# Side-chain changes in a minibinder against PqqD

The target was coenzyme PQQ synthesis protein D (PqqD) from Ancylobacter: MPLSPSSEVVRRPHPLEAAIGDTQVLLDVEQGLYFGLNAVAISIWQRLDQPIRVSDLCGSLKAEYEGEEARIEAEVFAFLAQLEAQNLIDVSG

The starting design was an 88-residue minibinder: SEEELVERMLDDNEEIGERFDNNPMLAARFPEAMLSSPPMRRLAEKHAEILALYLSLRKSGRLTPEARRRIEEMLEEAVEEAVREERQ

This is the structural model for those sequences.
Amino acid sequence: MPLSPSSEVVRRPHPLEAAIGDTQVLLDVEQGLYFGLNAVAISIWQRLDQPIRVSDLCGSLKAEYEGEEARIEAEVFAFLAQLEAQNLIDVSG
Amino acid sequence: SEEELVERMLDDNEEIGERFDNNPMLAARFPEAMLSSPPMRRLAEKHAEILALYLSLRKSGRLTPEARRRIEEMLEEAVEEAVREERQ
């Protein structure tokens, strides 16, 4: 199902995390996969520790990343779609 | 074999590094053998740590030939330990 601004998302707790500096890797032992996260992805992932509406997530990121509002929304939706496809988040609403 | 496993882990680093430059998130698949036992799962956890270091060095332009050799040595040591533990 497609994500919408009204969707509520939260990260699933099972991936293990490894971080060095501003680089983070997730290990999903259930799927046998690991993922590299860039700075924007790390910011999104950190905000998913509690259920959050996609529109609120976008709003908080726009406050952090000046002048990139439309790009932030596109990147958030694209990344959330990737996380959902990999079963790394729960989506409701 | 241990050599094949290290080579695959190095190839995963390179593949993820190349894709990482162009995407917020990339995925690579661990072999199912790495998920088959507690020692192999610990190896996967160690590889995730080594991959984070690899990506950090790649991002900062410090992935020199010496750094690449050190990464390979770390993977070799991790694989040797995991194989030894599995035989126990």

The site centered on PqqD's strands. The binder's strand and flanking loops formed backbone hydrogen bonds with target Gly32, Tyr34, Gly36 and Asn38, while binder Met25 reached a largely hydrophobic patch around target Phe35, Leu37 and Phe79. The binder's first helix lay along target Tyr34 to Asn38, and its third covered target Leu16, Ile20, Val25 and Leu27.

All structures and outcomes here were computed from models of the interface, and none was measured. Each mutant was made from and compared with the current lead, initially the starting design.

## A28S

The change modeled here was A28S, and it appeared to impair binding. Binder Ala28 had formed a backbone hydrogen bond with target Tyr34, but the mutant could not be placed reliably. Serine offers the same backbone groups, so the cost may have come from putting a hydroxyl in nonpolar surroundings.

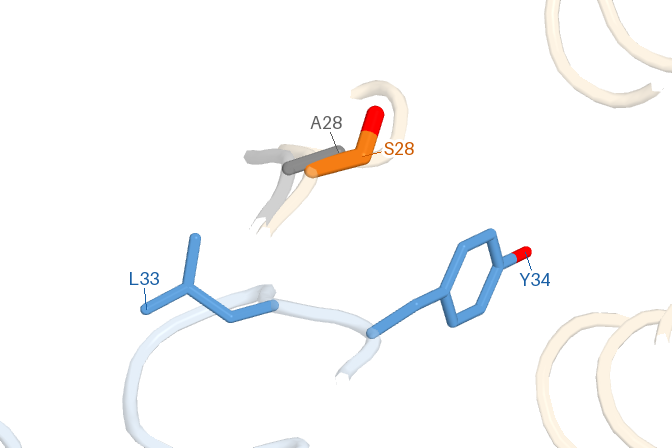
A28S beside target Leu33 and Tyr34, with the old side chain gray, the new one orange and target residues blue. Throughout, dashed lines are the polar contacts of just the one model drawn; a bond that most other predictions lack is treated as absent in the text.

## P24W

What P24W did to predicted binding was weaken it greatly. Binder Pro24, in the loop before the strand, had hydrogen-bonded to the backbone of target Asn38. No dependable complex emerged with tryptophan. Proline restricts backbone motion, so its bulky replacement may have both loosened and crowded this loop.

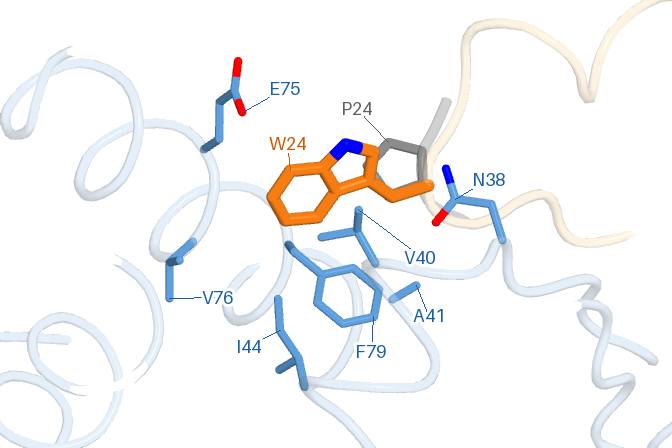
P24W with target Asn38, Ala41, Phe79 and neighbors.

## P24W/L26N

Predicted binding by the P24W/L26N mutant trailed far behind that of the current lead. Binder Pro24 and Leu26 had paired with the backbone of target Asn38 and Gly36, respectively, but the mutant's placement was uncertain. P24W alone had already fared badly, and asparagine offered no evident rescue.

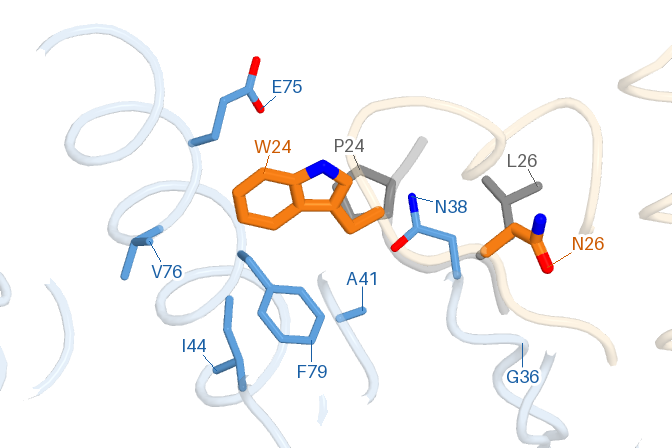
P24W/L26N with target Gly36, Asn38, Phe79 and neighbors.

## L55F

For L55F, the computed binding verdict was strongly unfavorable. Leu55, on the binder's third helix, had rested against target Thr23. The mutant gave no trustworthy binding geometry, perhaps because a rigid aromatic ring could not fit where leucine had.

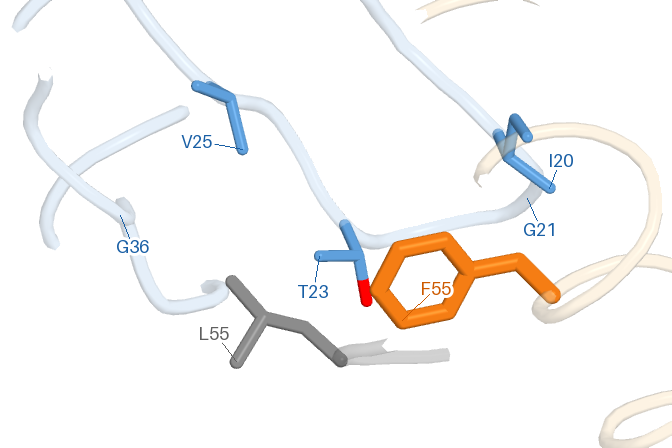
L55F laid onto the earlier design's pose, near target Ile20, Thr23 and Val25.

## A48Y

Relative to the current lead, A48Y made the design a poorer predicted binder. Ala48, on the binder's third helix, had only grazed target Ala18, Val25 and Leu27. Such light contact can look like spare room, but the mutant had no reliable placement, suggesting too little space for tyrosine.

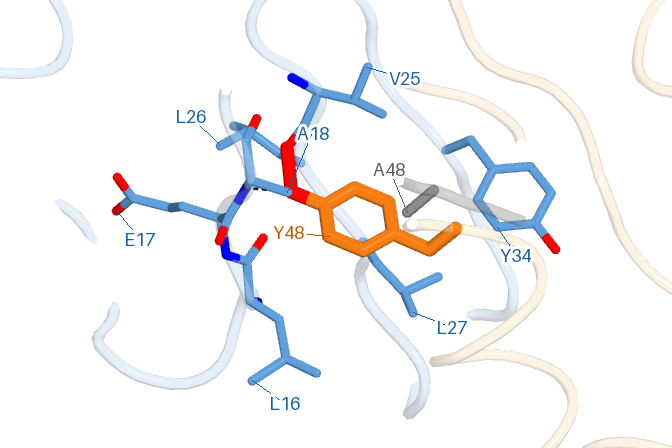
A48Y among target Ala18, Val25, Leu27 and Tyr34.

## R29E/L35V

The thing to know about R29E/L35V is that it weakened the modeled interaction. Arg29 on the binder's strand had touched target Leu33, and Leu35 on its second helix had touched target Val29. The mutant's arrangement was uncertain, and the charge reversal, the shorter side chain at 35, or both could have been responsible.

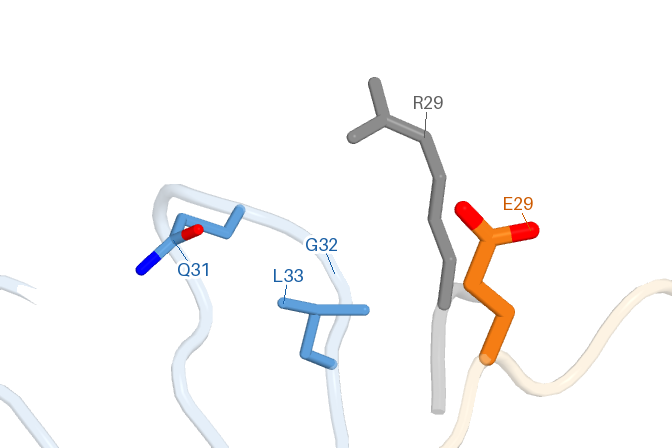
R29E beside target Gln31, Gly32 and Leu33.

## R29L

Modeled next was R29L, which appeared to impair binding. Leucine might seem a natural partner for target Leu33, which binder Arg29 had leaned on, yet no convincing complex resulted. The contacts did not explain this.

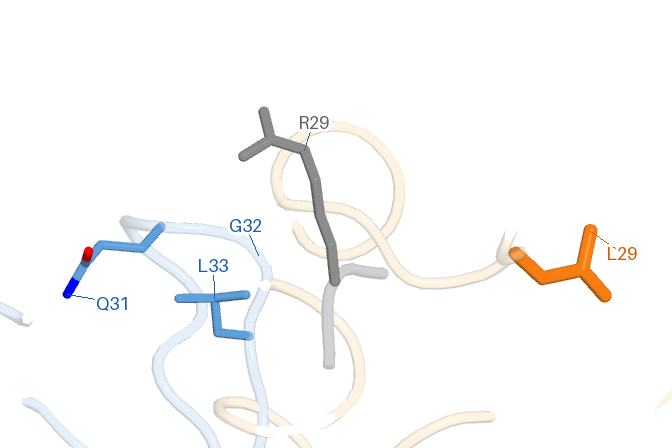
R29L laid onto the earlier design's pose, with target Gln31, Gly32 and Leu33.

## F20L

The effect of F20L on predicted binding was to strengthen it. Leu20, on the binder's first helix, met target Gly36, Leu37 and Asn38, as phenylalanine had. The backbones of binder Asn23 and Ala52 gained hydrogen bonds to target Asn38 and Thr23, respectively, although Ala52 lost contact with target Val25. The smaller side chain may have let the binder settle more comfortably. This mutant became the current lead.

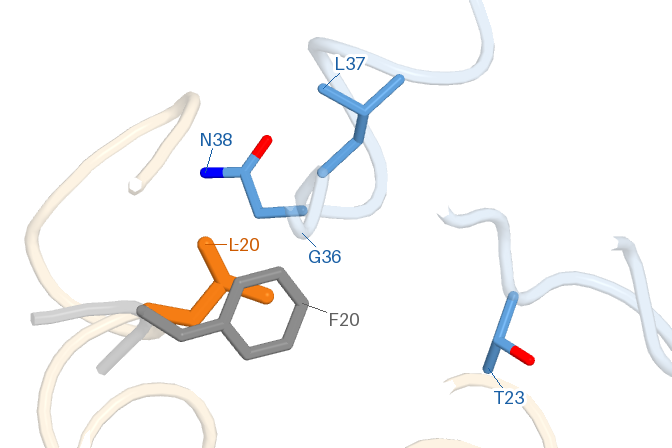
F20L with target Thr23, Gly36, Leu37 and Asn38.

## L26A

Predicted binding by the L26A mutant far surpassed that of the current lead. This binder strand position kept its backbone hydrogen bond with target Gly36. Binder Ala52 regained target Val25, while binder Leu35 lost a contact with target Gly32. These small shifts hardly explained so large a gain, but where the backbone does the binding, leucine's bulk may simply have been in the way. L26A was carried forward.

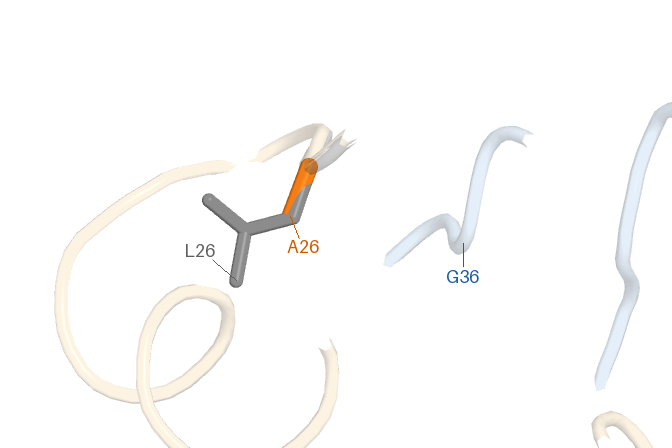
L26A opposite target Gly36.

## D12V/F30V

On D12V/F30V, the computed binding verdict was favorable. Asp12, on the binder's first helix, had lacked a steady partner, whereas Val12 lay against target Tyr34. In the loop after the binder's strand, Val30 gave up phenylalanine's contact with target Leu27 but kept those with Gly32, Leu33 and Tyr34, including the backbone hydrogen bond to Gly32.

Binder Ile16 and Leu35 picked up contacts with target Tyr34 and Gly32, respectively, and binder Arg29 let go of target Gln31 and Leu33. Better nonpolar cover for the tyrosine plausibly helped, although neither change was tested alone. Both joined the current lead.

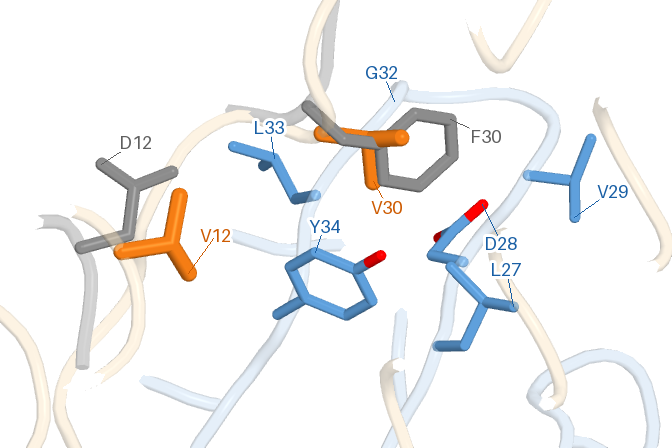
D12V/F30V with target Leu27, Gly32, Leu33 and Tyr34.

## E45Y

Compared with the current lead, E45Y gave a roughly equivalent predicted binder. Glu45, on the binder's third helix, had touched target Leu16 and Leu27. Tyrosine kept both, reached target Glu17 and Ala18, and hydrogen-bonded to the Glu17 backbone. Binder Ala52 lost target Val25, however, possibly offsetting those gains. The change was not kept.

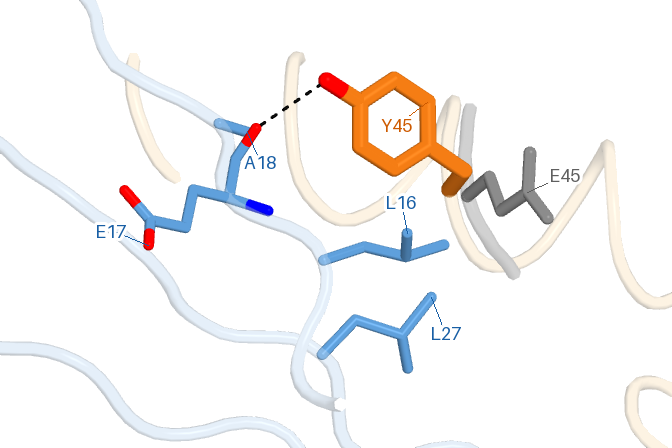
E45Y with target Leu16, Glu17, Ala18 and Leu27.

## V12I/A52V

The main point about V12I/A52V is that it left the modeled interaction about as strong as before. Binder Ile12 met target Tyr34 as valine had. Binder Val52 retained alanine's contacts with target Ala18, Ile20 and Val25 and added Ala19, Thr23 and Gln24. Meanwhile, binder Ile16 and Ala44 lost their hold on target Tyr34, suggesting a trade between regions. Neither change was retained.

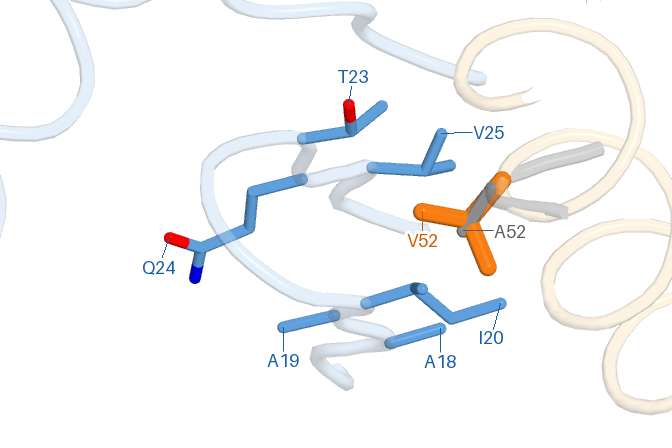
A52V among target Ala18, Ile20, Val25 and neighbors.

## A26G/K59E

When A26G/K59E was modeled, binding appeared essentially unaffected. Binder Gly26 preserved the backbone hydrogen bond with target Gly36, consistent with little need for a side chain there. Lys59, on the binder's third helix, had hydrogen-bonded to the backbone of target Asp22, while Glu59 found no lasting partner. That bond seemed dispensable, unless the changes offset each other. The current lead stayed.

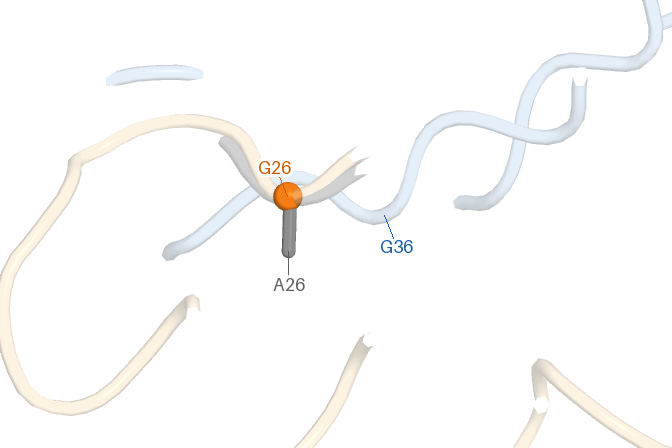
A26G opposite target Gly36.

## A26L/A28W

What A26L/A28W did to computed binding was weaken it sharply. Both binder positions kept their backbone hydrogen bonds, to target Gly36 and Tyr34. Binder Asn23 gained a bond to target Asn38, but binder Ile16 and Ala44 lost their contacts with target Tyr34. Restoring Leu26 reversed an earlier large gain, so tryptophan's share of the damage was unclear.

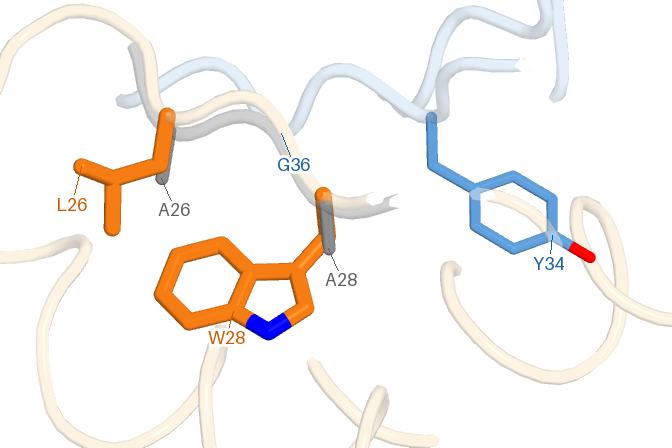
A26L/A28W with target Tyr34 and Gly36.

## L35F

Predicted binding by the L35F mutant resembled that of the current lead. On the binder's second helix, leucine and phenylalanine both rested on target Gly32. The ring found no additional partner, which may be why it brought no benefit, and leucine stayed.

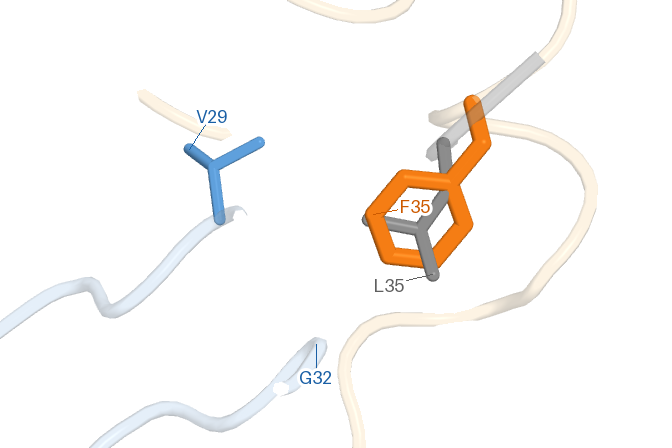
L35F near target Val29 and Gly32.

## L51D

For L51D, the predicted binding verdict was heavily unfavorable. Leu51, on the binder's third helix, had covered target Val25 and Tyr34. The binder shifted, rearranging contacts elsewhere, and its Asp51 formed a salt bridge with target Arg12 and a hydrogen bond with target His14, close to the like charge of target Glu30. These polar bonds apparently could not repay the lost hydrophobic contact and likely repulsion.

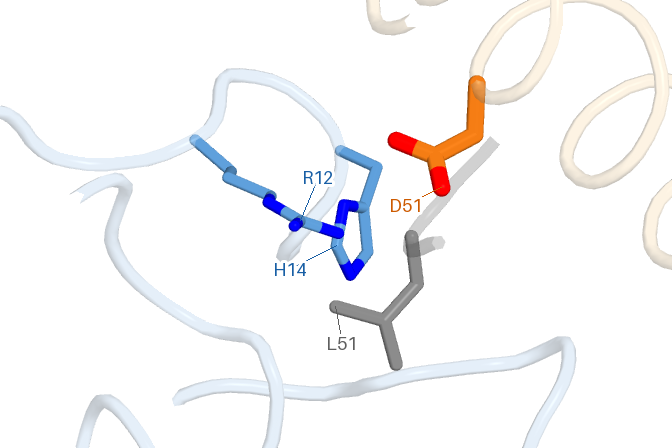
L51D with target Arg12 and His14, the old binder laid onto the new pose.

## L51V

Against the current lead, L51V produced a comparable predicted binder. Binder Val51 still touched target Val25 but no longer reached Tyr34, and binder Ile16 and Ala52 lost contact with target Tyr34 and Val25, respectively. Set beside L51D, this suggested that nonpolar character mattered more here than length. Leucine was retained.

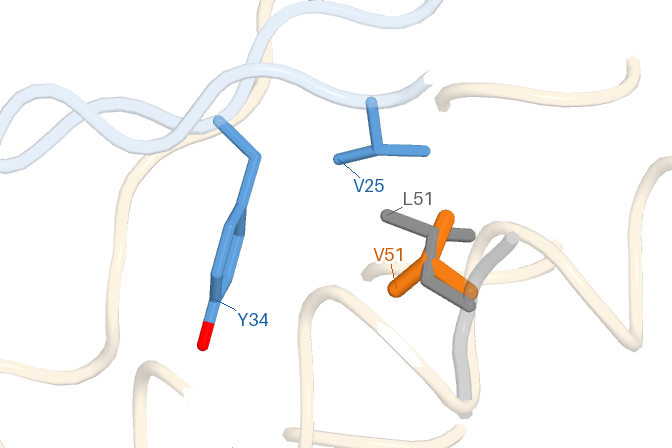
L51V with target Val25 and Tyr34.

## A48E

The thing to note about A48E is that it greatly weakened the modeled interaction. In the current lead, binder Ala48 sat against target Tyr34, while the mutant could not be positioned with confidence. As with A48Y, crowding was a plausible cause, perhaps compounded here by burying a charge.

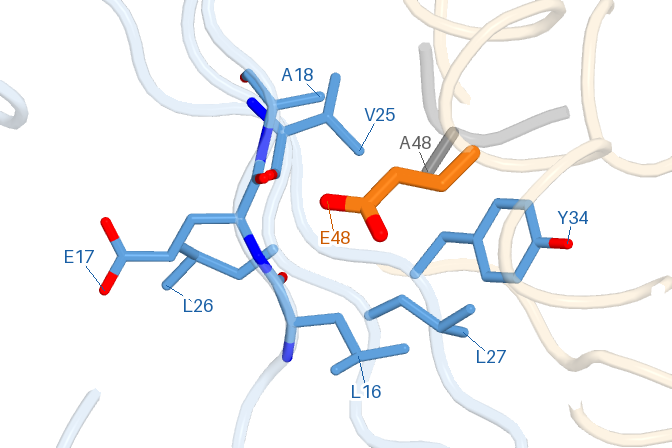
A48E among target Ala18, Val25, Leu27 and Tyr34.

## The final design and what PqqD wants

The best design overall carried D12V/F20L/L26A/F30V: SEEELVERMLDVNEEIGERLDNNPMAAARVPEAMLSSPPMRRLAEKHAEILALYLSLRKSGRLTPEARRRIEEMLEEAVEEAVREERQ

Its interface was modeled with confidence, and its predicted binding was far better than that of the starting design.

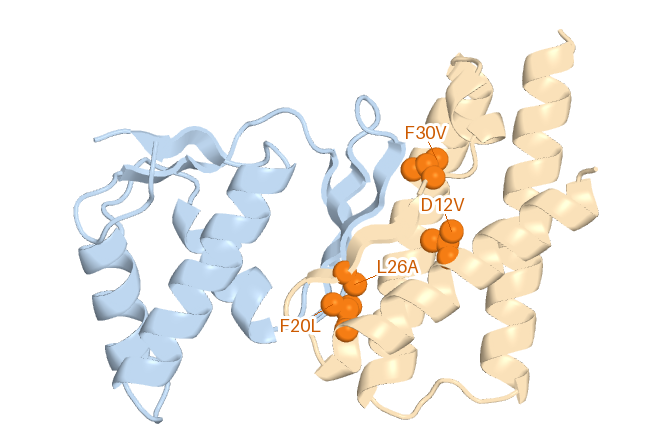
The final complex, with the target pale blue, the binder pale orange and the side chains changed by D12V/F20L/L26A/F30V as orange spheres.

The predictions favored a binder that paired its backbone with target Asn38, Gly36, Tyr34 and Gly32 through positions 24, 26, 28 and 30, with Met25 in the neighboring hydrophobic patch. They preferred proline over tryptophan at binder position 24, a very small residue at 26 and alanine over serine at 28.

Around that pairing, they favored modest nonpolar side chains: leucine over phenylalanine at binder positions 20 and 55, valines at 12 and 30 as a pair, alanine at 48, and leucine or valine at 51. Target Tyr34 was the hub, surrounded by binder Val12, Ile16, Val30, His47, Ala48 and Leu51.

The changes to avoid, on these predictions, were added bulk at binder positions 24, 26, 48 and 55, negative charge at 48 or 51, and probably replacement of Arg29, although that was tested only in the starting design. Larger side chains at 35, 45 and 52 were tolerated without clear benefit, so a comfortable fit appeared to matter more than extra contact.